Substitutions in a nanobody against the Lj965 prophage protein

The binder covers a largely helical surface of the Lj965 prophage protein from Lactobacillus, where glutamates and asparagines lie alongside methionines and other nonpolar side chains. Every structure and binding outcome here comes from computation, and none has been measured.

Target sequence: MNNPTKNRLITEDEAIELTMTSNNLTAGLDAIETIALNLKCKDKKEVDQLAGLIAGMKALSTKNSNFLENLVMKF

Starting nanobody sequence: QVQLQESGGGLVQPGGSLRLSCAASGLTNFFSYMSWYRQAPGKERELVATTNSRGDNIQYADSVKGRFTISRDNAKNTVSLQMNSLKPEDTAVYYCNLIVLENYKRIQYWGQGTQVTVSS

Computed backbone of the complex, before any changes:
Amino acid sequence: MNNPTKNRLITEDEAIELTMTSNNLTAGLDAIETIALNLKCKDKKEVDQLAGLIAGMKALSTKNSNFLENLVMKF
Amino acid sequence: QVQLQESGGGLVQPGGSLRLSCAASGLTNFFSYMSWYRQAPGKERELVATTNSRGDNIQYADSVKGRFTISRDNAKNTVSLQMNSLKPEDTAVYYCNLIVLENYKRIQYWGQGTQVTVSS
Repeated sequence: MNNPTKNRLITEDEAIELTMTSNNLTAGLDAIETIALNLKCKDKKEVDQLAGLIAGMKALSTKNSNFLENLVMKF
Repeated sequence: QVQLQESGGGLVQPGGSLRLSCAASGLTNFFSYMSWYRQAPGKERELVATTNSRGDNIQYADSVKGRFTISRDNAKNTVSLQMNSLKPEDTAVYYCNLIVLENYKRIQYWGQGTQVTVSS
């Protein structure tokens, strides 16, 4: 008895799986970012570049996670 | 297992403030969503505010935007709802809700509810 005006090509179980996978990725990137920011190196330029790349990936993953969360919350 | 305990309801005059609190015992998950719902007599239960565990996906019902603030303390597994500029229309039983994604299942818990009455 779902709303037919929204063609759902994804089941609730699939939405949960995608959401948990994306949330795990987001949490992993957050942990890696924390490690990079706390590294004690003589030459910090490469570490700063790594932290910036991780932050960029985390931002993208977070947008995906928030979209999927909104999807799974509607079931 | 997981249990929700609400507090902070009561009687208040229009324009007043209340702060609701809900403590979740037994919760250890990163992937949980805490919400406040309310139900006035003769009406359907409606979402008031919700937040994810990261605090970066927060939503409010249009009727409470700018007046209510949801916040979450993950160290204490507590969600709060600061309710300012209260109106008689906010009178309802307020329920704490928790959704957990665990083992690829969606599990939902409800609190017992706390009465909020806004009246002259």

Numbering runs sequentially along each chain, without an antibody scheme. Substitutions are always in the binder, and each variant is built on and compared with the current lead, initially the starting nanobody.

The first variant combines Y33F in CDR1 with E102A in CDR3. Y33 hydrogen-bonds to target N23 and E69 and packs against E69 and M73, while E102 only grazes target M20. Predicted affinity rises, and both substitutions are kept. F33 gives up the hydrogen bonds but adds contact with target V72, and A102 still grazes M20. Better nonpolar packing or the removal of an acid near an acidic surface could be responsible.

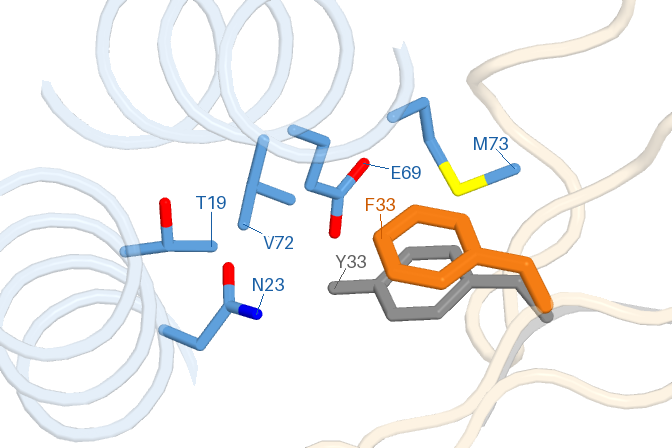
Y33F beside target N23, E69, V72 and M73, with the old side chain gray, the new one orange and target residues blue. Dashes in these pictures mark polar contacts in a single prediction; the text follows the consensus of the predictions, so the two can differ.

F31L and F33W alter two CDR1 rings, which rest on target M20, N23 and N24 and on target E69, V72 and M73, respectively. The pair is predicted to impair binding and is dropped. L31 retains only N23, W33 loses V72, and binder N57 loses its hydrogen bond to target E69, suggesting a poorer fit.

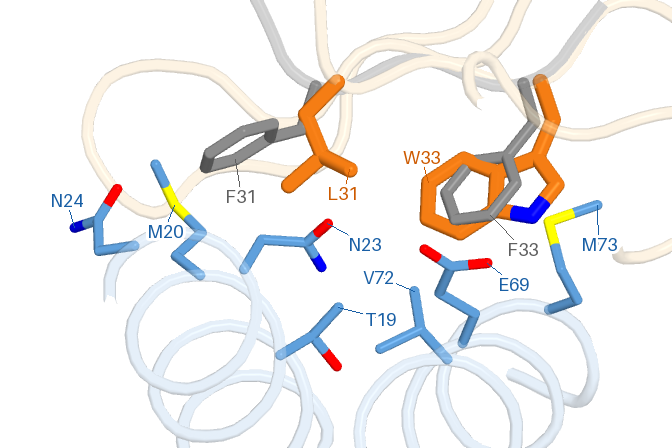
F31L and F33W near target M20, N23, N24, E69, V72 and M73.

In CDR3, A102I replaces a residue at the fringe of target M20, and Y104F removes the hydroxyl from a ring lying on target E17 and M20. This variant is expected to be a weaker binder. Its contacts are unchanged and do not explain the loss.

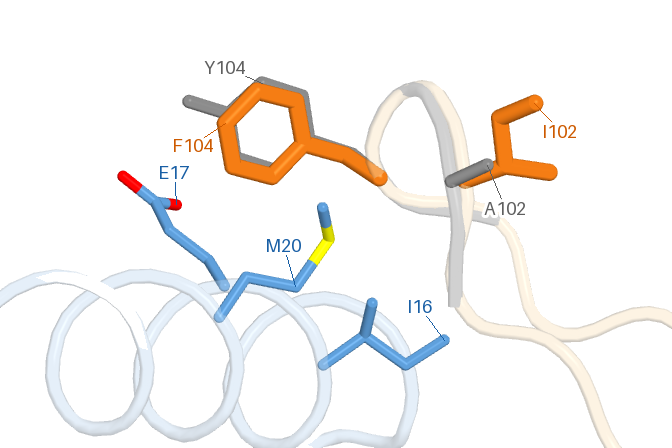
A102I and Y104F near target I16, E17 and M20.

F31N alone replaces the ring covering target M20, N23 and N24. It is predicted to improve binding and joins the current lead. N31 still packs against M20 and N23 and now hydrogen-bonds to N23 and N24. Binder F30 gains target A27, although binder Y104 loses M20. An amide both donates and accepts hydrogen bonds, which probably suits the two target asparagines.

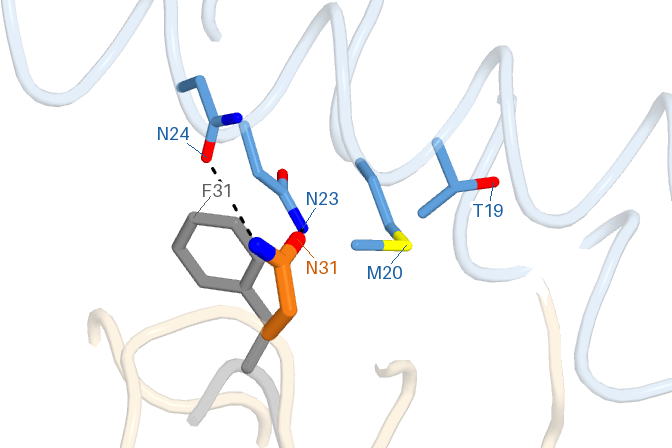
F31N beside target M20, N23 and N24.

R54K in CDR2 is paired with N103G in CDR3. R54 hydrogen-bonds to target N23 and N66 and forms a salt bridge with E69, whereas N103 merely brushes target M20. Predicted affinity falls. K54 finds no stable partner, G103 remains marginal, and binder N31 loses its bond to target N24. Lysine keeps the charge but probably cannot bridge several partners as arginine's guanidinium group does, though the glycine may also contribute.

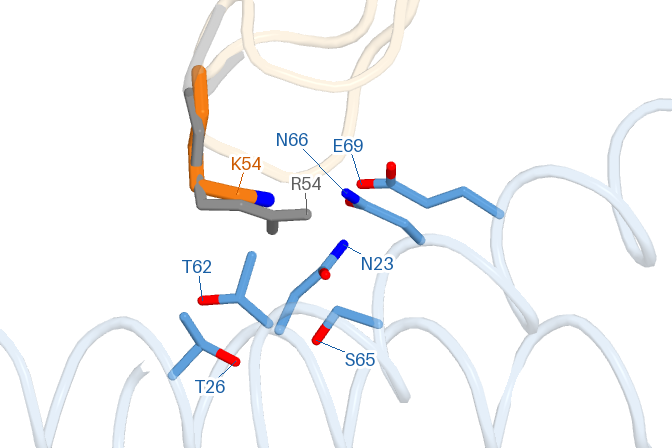
R54K near target N23, N66 and E69.

R54Y and D56H replace the same arginine and a CDR2 aspartate that sits near the like-charged target E69. The result is expected to be a much weaker binder. Y54 lies against target A27, H56 packs on target T62 and hydrogen-bonds to N66, and binder L101 gains target V72. These additions apparently cannot offset the loss of the arginine's network.

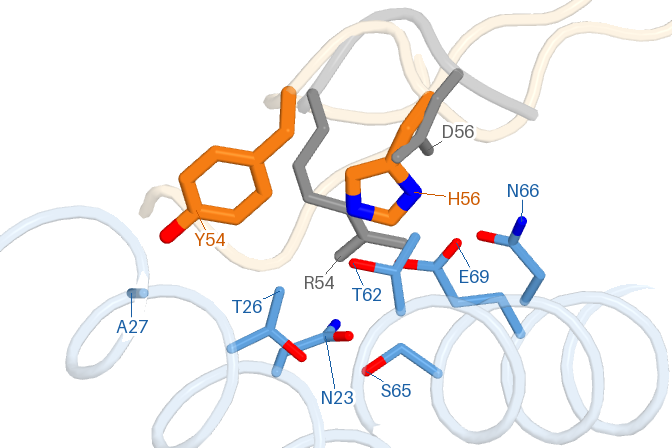
R54Y and D56H near target N23, A27, T62, N66 and E69.

Another variant carries N31S, D56N, N57S and I99F. Beforehand, N31 bonds to target N23 and N24, D56 lies near target E69, N57 bonds to E69, N70 and the backbone of N66, and I99 in CDR3 packs on target M73. Predicted affinity falls sharply. S31 keeps only N23 and S57 only N70, while N56 and F99 just skim target N66 and V72, respectively. Binder R54 also loses N23. The serines may be too short to sustain the network, and new contacts from binder S53 to E69 and binder Q59 to M73 do not compensate.

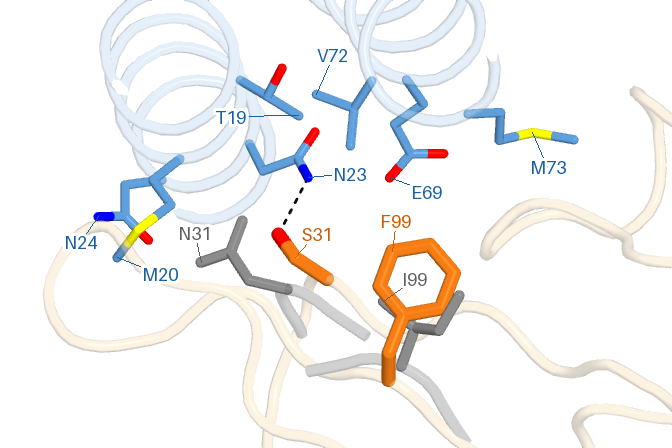
N31S and I99F near target M20, N23, N24, V72 and M73.

N31I, F33L, R54S and Y104H span all three loops. They replace the amide bonded to target N23 and N24, the ring on target E69, V72 and M73, the arginine bridging N23, N66 and E69, and the tyrosine on target E17. Together they are predicted to impair binding severely. No reliable binding arrangement emerges, so the loss cannot be traced to any one substitution.

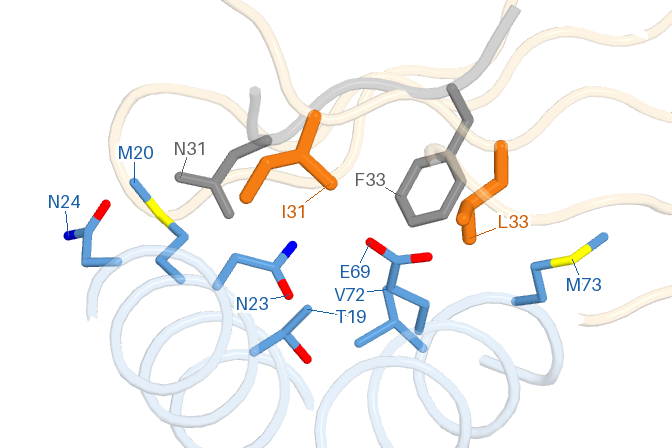
N31I and F33L near target N23, N24, E69, V72 and M73.

T28I in CDR1 accompanies A102S, Y104R and K105R in CDR3. T28 has no persistent target contact, A102 and K105 lightly touch target M20 and I16, respectively, and Y104 packs on target E17. Predicted affinity rises, and all four enter the current lead. R104 packs against target D13 and E17 and forms a salt bridge with D13, while the other three remain peripheral. A positive charge on this acidic stretch is a plausible cause, but no variant isolates it.

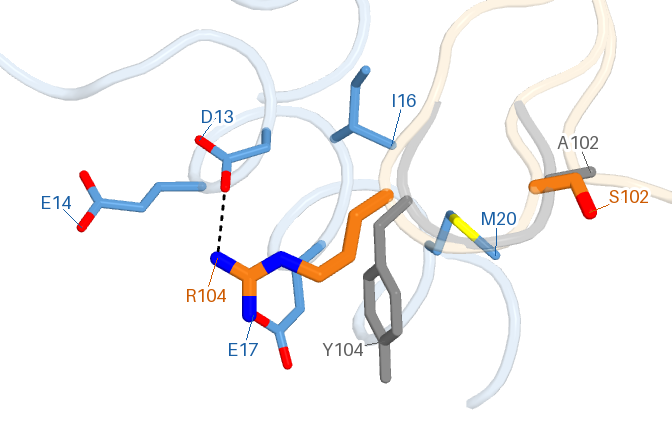
Y104R and A102S near target D13, E17 and M20.

R54A and N57T, in the CDR2 network around target N66 and E69, are combined with N103G and R106L's polar counterpart, R106N, in CDR3. N103 skims target M20, and in the current lead R106 forms a salt bridge with target E12 and bonds to the backbone of V72. This variant is expected to be a far weaker binder. Its placement on the target is uncertain, perhaps because both arginine salt bridges are removed at once.

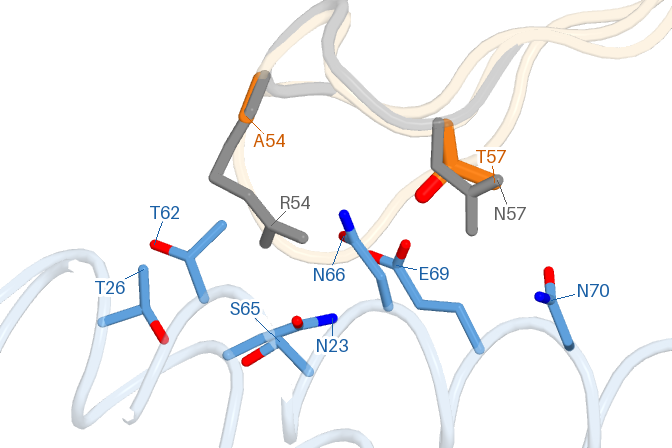
R54A and N57T, overlaid on the earlier design's pose, near target N23, N66, E69 and N70.

L101Y and R106L change the CDR3 leucine lying on target I16, T19 and M20 and the arginine linking target E12 and V72. Predicted affinity falls steeply, and the model again cannot place the binder with confidence. Tyrosine may be too bulky for this patch, and leucine cannot form a salt bridge.

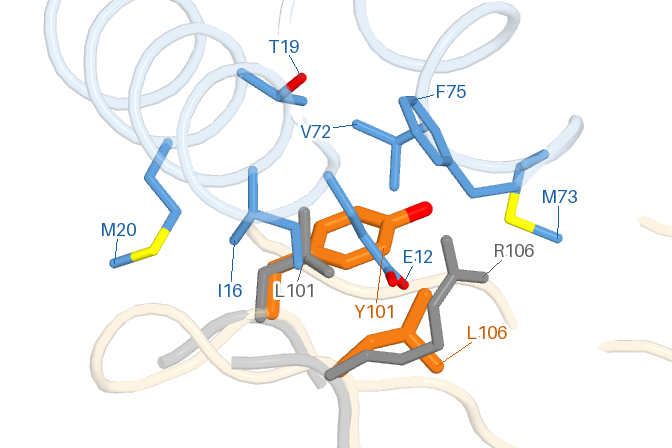
L101Y and R106L near target E12, I16, T19, M20 and V72.

F30N replaces a CDR1 ring that packs against target N24 and A27. Predicted affinity is essentially unchanged, and the current lead keeps F30. N30 hydrogen-bonds to the backbone of target N23, which may roughly balance the lost packing.

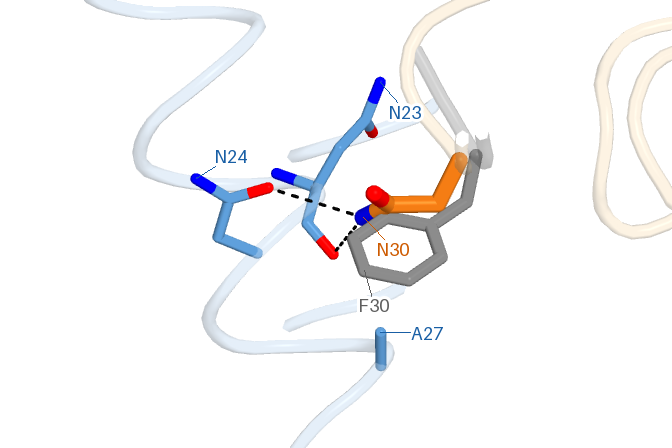
F30N beside target N23, N24 and A27.

R54Q and R105K replace the arginine bonded to target N23, N66 and E69 and another that only brushes target I16. They are predicted to impair binding. Q54 holds no lasting contact and K105 remains marginal, making position 54 the likelier cause.

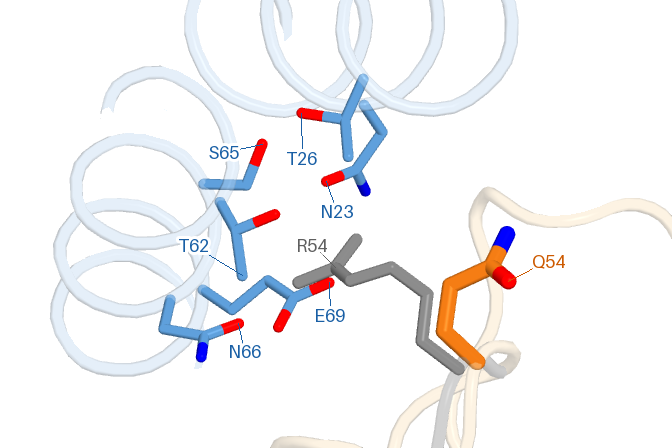
R54Q near target N23, N66 and E69.

D56L removes the negative charge close to target E69. The variant is expected to be a weaker binder. L56 makes no stable contact, and binder F30 loses target N24. The contacts explain little here, although aspartate might help to shape the CDR2 turn.

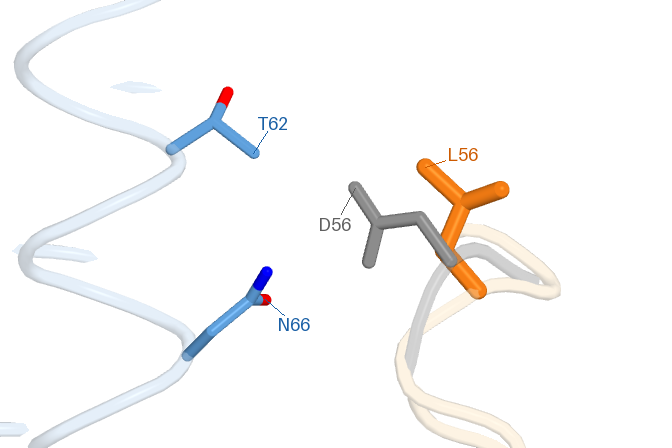
D56L near target T62 and N66.

N31P and I99V alter the amide that touches target M20 and bonds to N23 and N24, and the isoleucine on target M73. Predicted affinity falls substantially. P31 keeps only M20, V99 no longer reaches the target, and binder F30 loses target N24 and A27. Binder L101 and R106 gain target V72 and F75, respectively, but the lost hydrogen bonds and packing probably matter more.

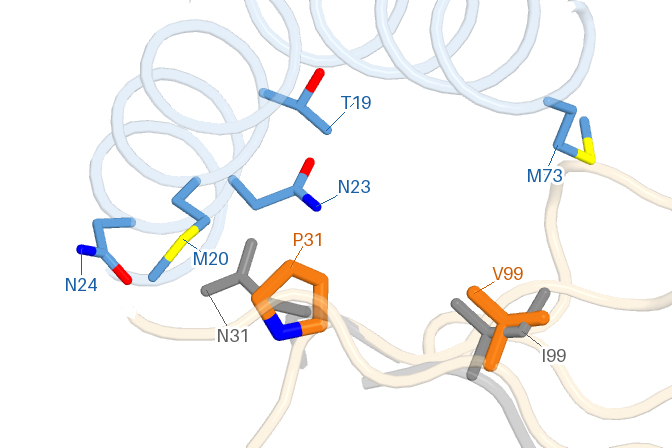
N31P and I99V near target M20, N23, N24 and M73.

F30I and R106L replace the ring on target N24 and A27 and the arginine bonded to target E12 and V72. The combination is predicted to impair binding. I30 shifts to target N23, and L106 only grazes target I16 and V72. Because position 30 tolerates asparagine, the missing salt bridge is the more likely cause.

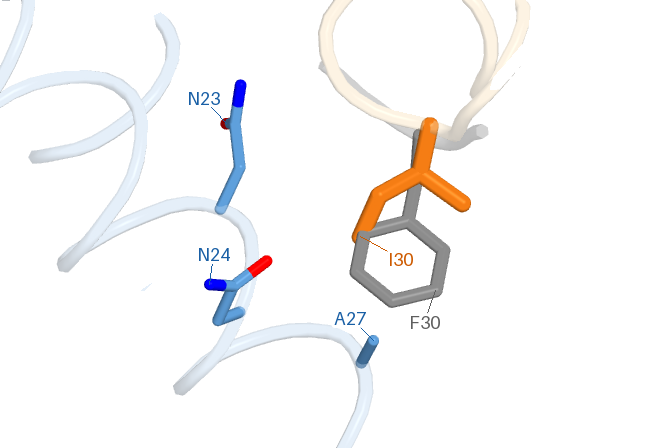
F30I beside target N23, N24 and A27.

R54Q on its own replaces the arginine joining target N23, N66 and E69. Predicted affinity falls. Q54 makes only slight contact with target T26, suggesting that a shorter, neutral amide cannot take over these bonds.

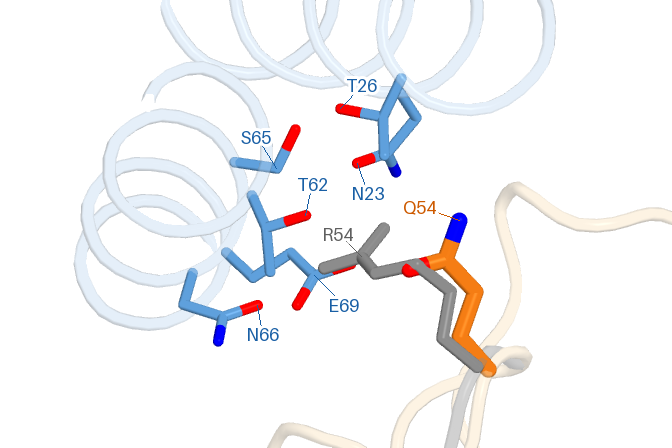
R54Q near target N23, T26, N66 and E69.

The best design overall carries T28I, F31N, Y33F, E102S, Y104R and K105R. It is expected to be a much stronger binder than the starting nanobody, although its modelled interface is only moderately confident.

Final nanobody sequence: QVQLQESGGGLVQPGGSLRLSCAASGLINFNSFMSWYRQAPGKERELVATTNSRGDNIQYADSVKGRFTISRDNAKNTVSLQMNSLKPEDTAVYYCNLIVLSNRRRIQYWGQGTQVTVSS

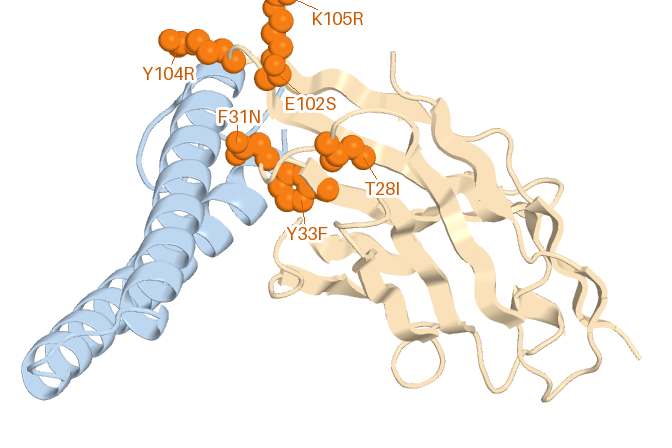
The whole final complex, with the target pale blue, the binder pale orange and side chains that differ from the start as orange spheres.

For this target, the predictions favor a polar network supported by nonpolar packing. The best-supported choices are asparagine at binder position 31, facing target N23 and N24, and arginine at 54, bridging target N23, N66 and E69. Binder N52, N57 and Q59 supply further hydrogen bonds around target E69 and N70. Evidence from combined substitutions supports phenylalanine at 33 and isoleucine at 99 against target M73, leucine at 101 against target I16, T19 and M20, and arginines at 104 and 106 opposite target D13 and E12. Position 30 accepts either phenylalanine or asparagine. The predictions argue against replacing R54, even with lysine, against putting leucine at 56 to relieve apparent repulsion, and against removing several polar anchors together.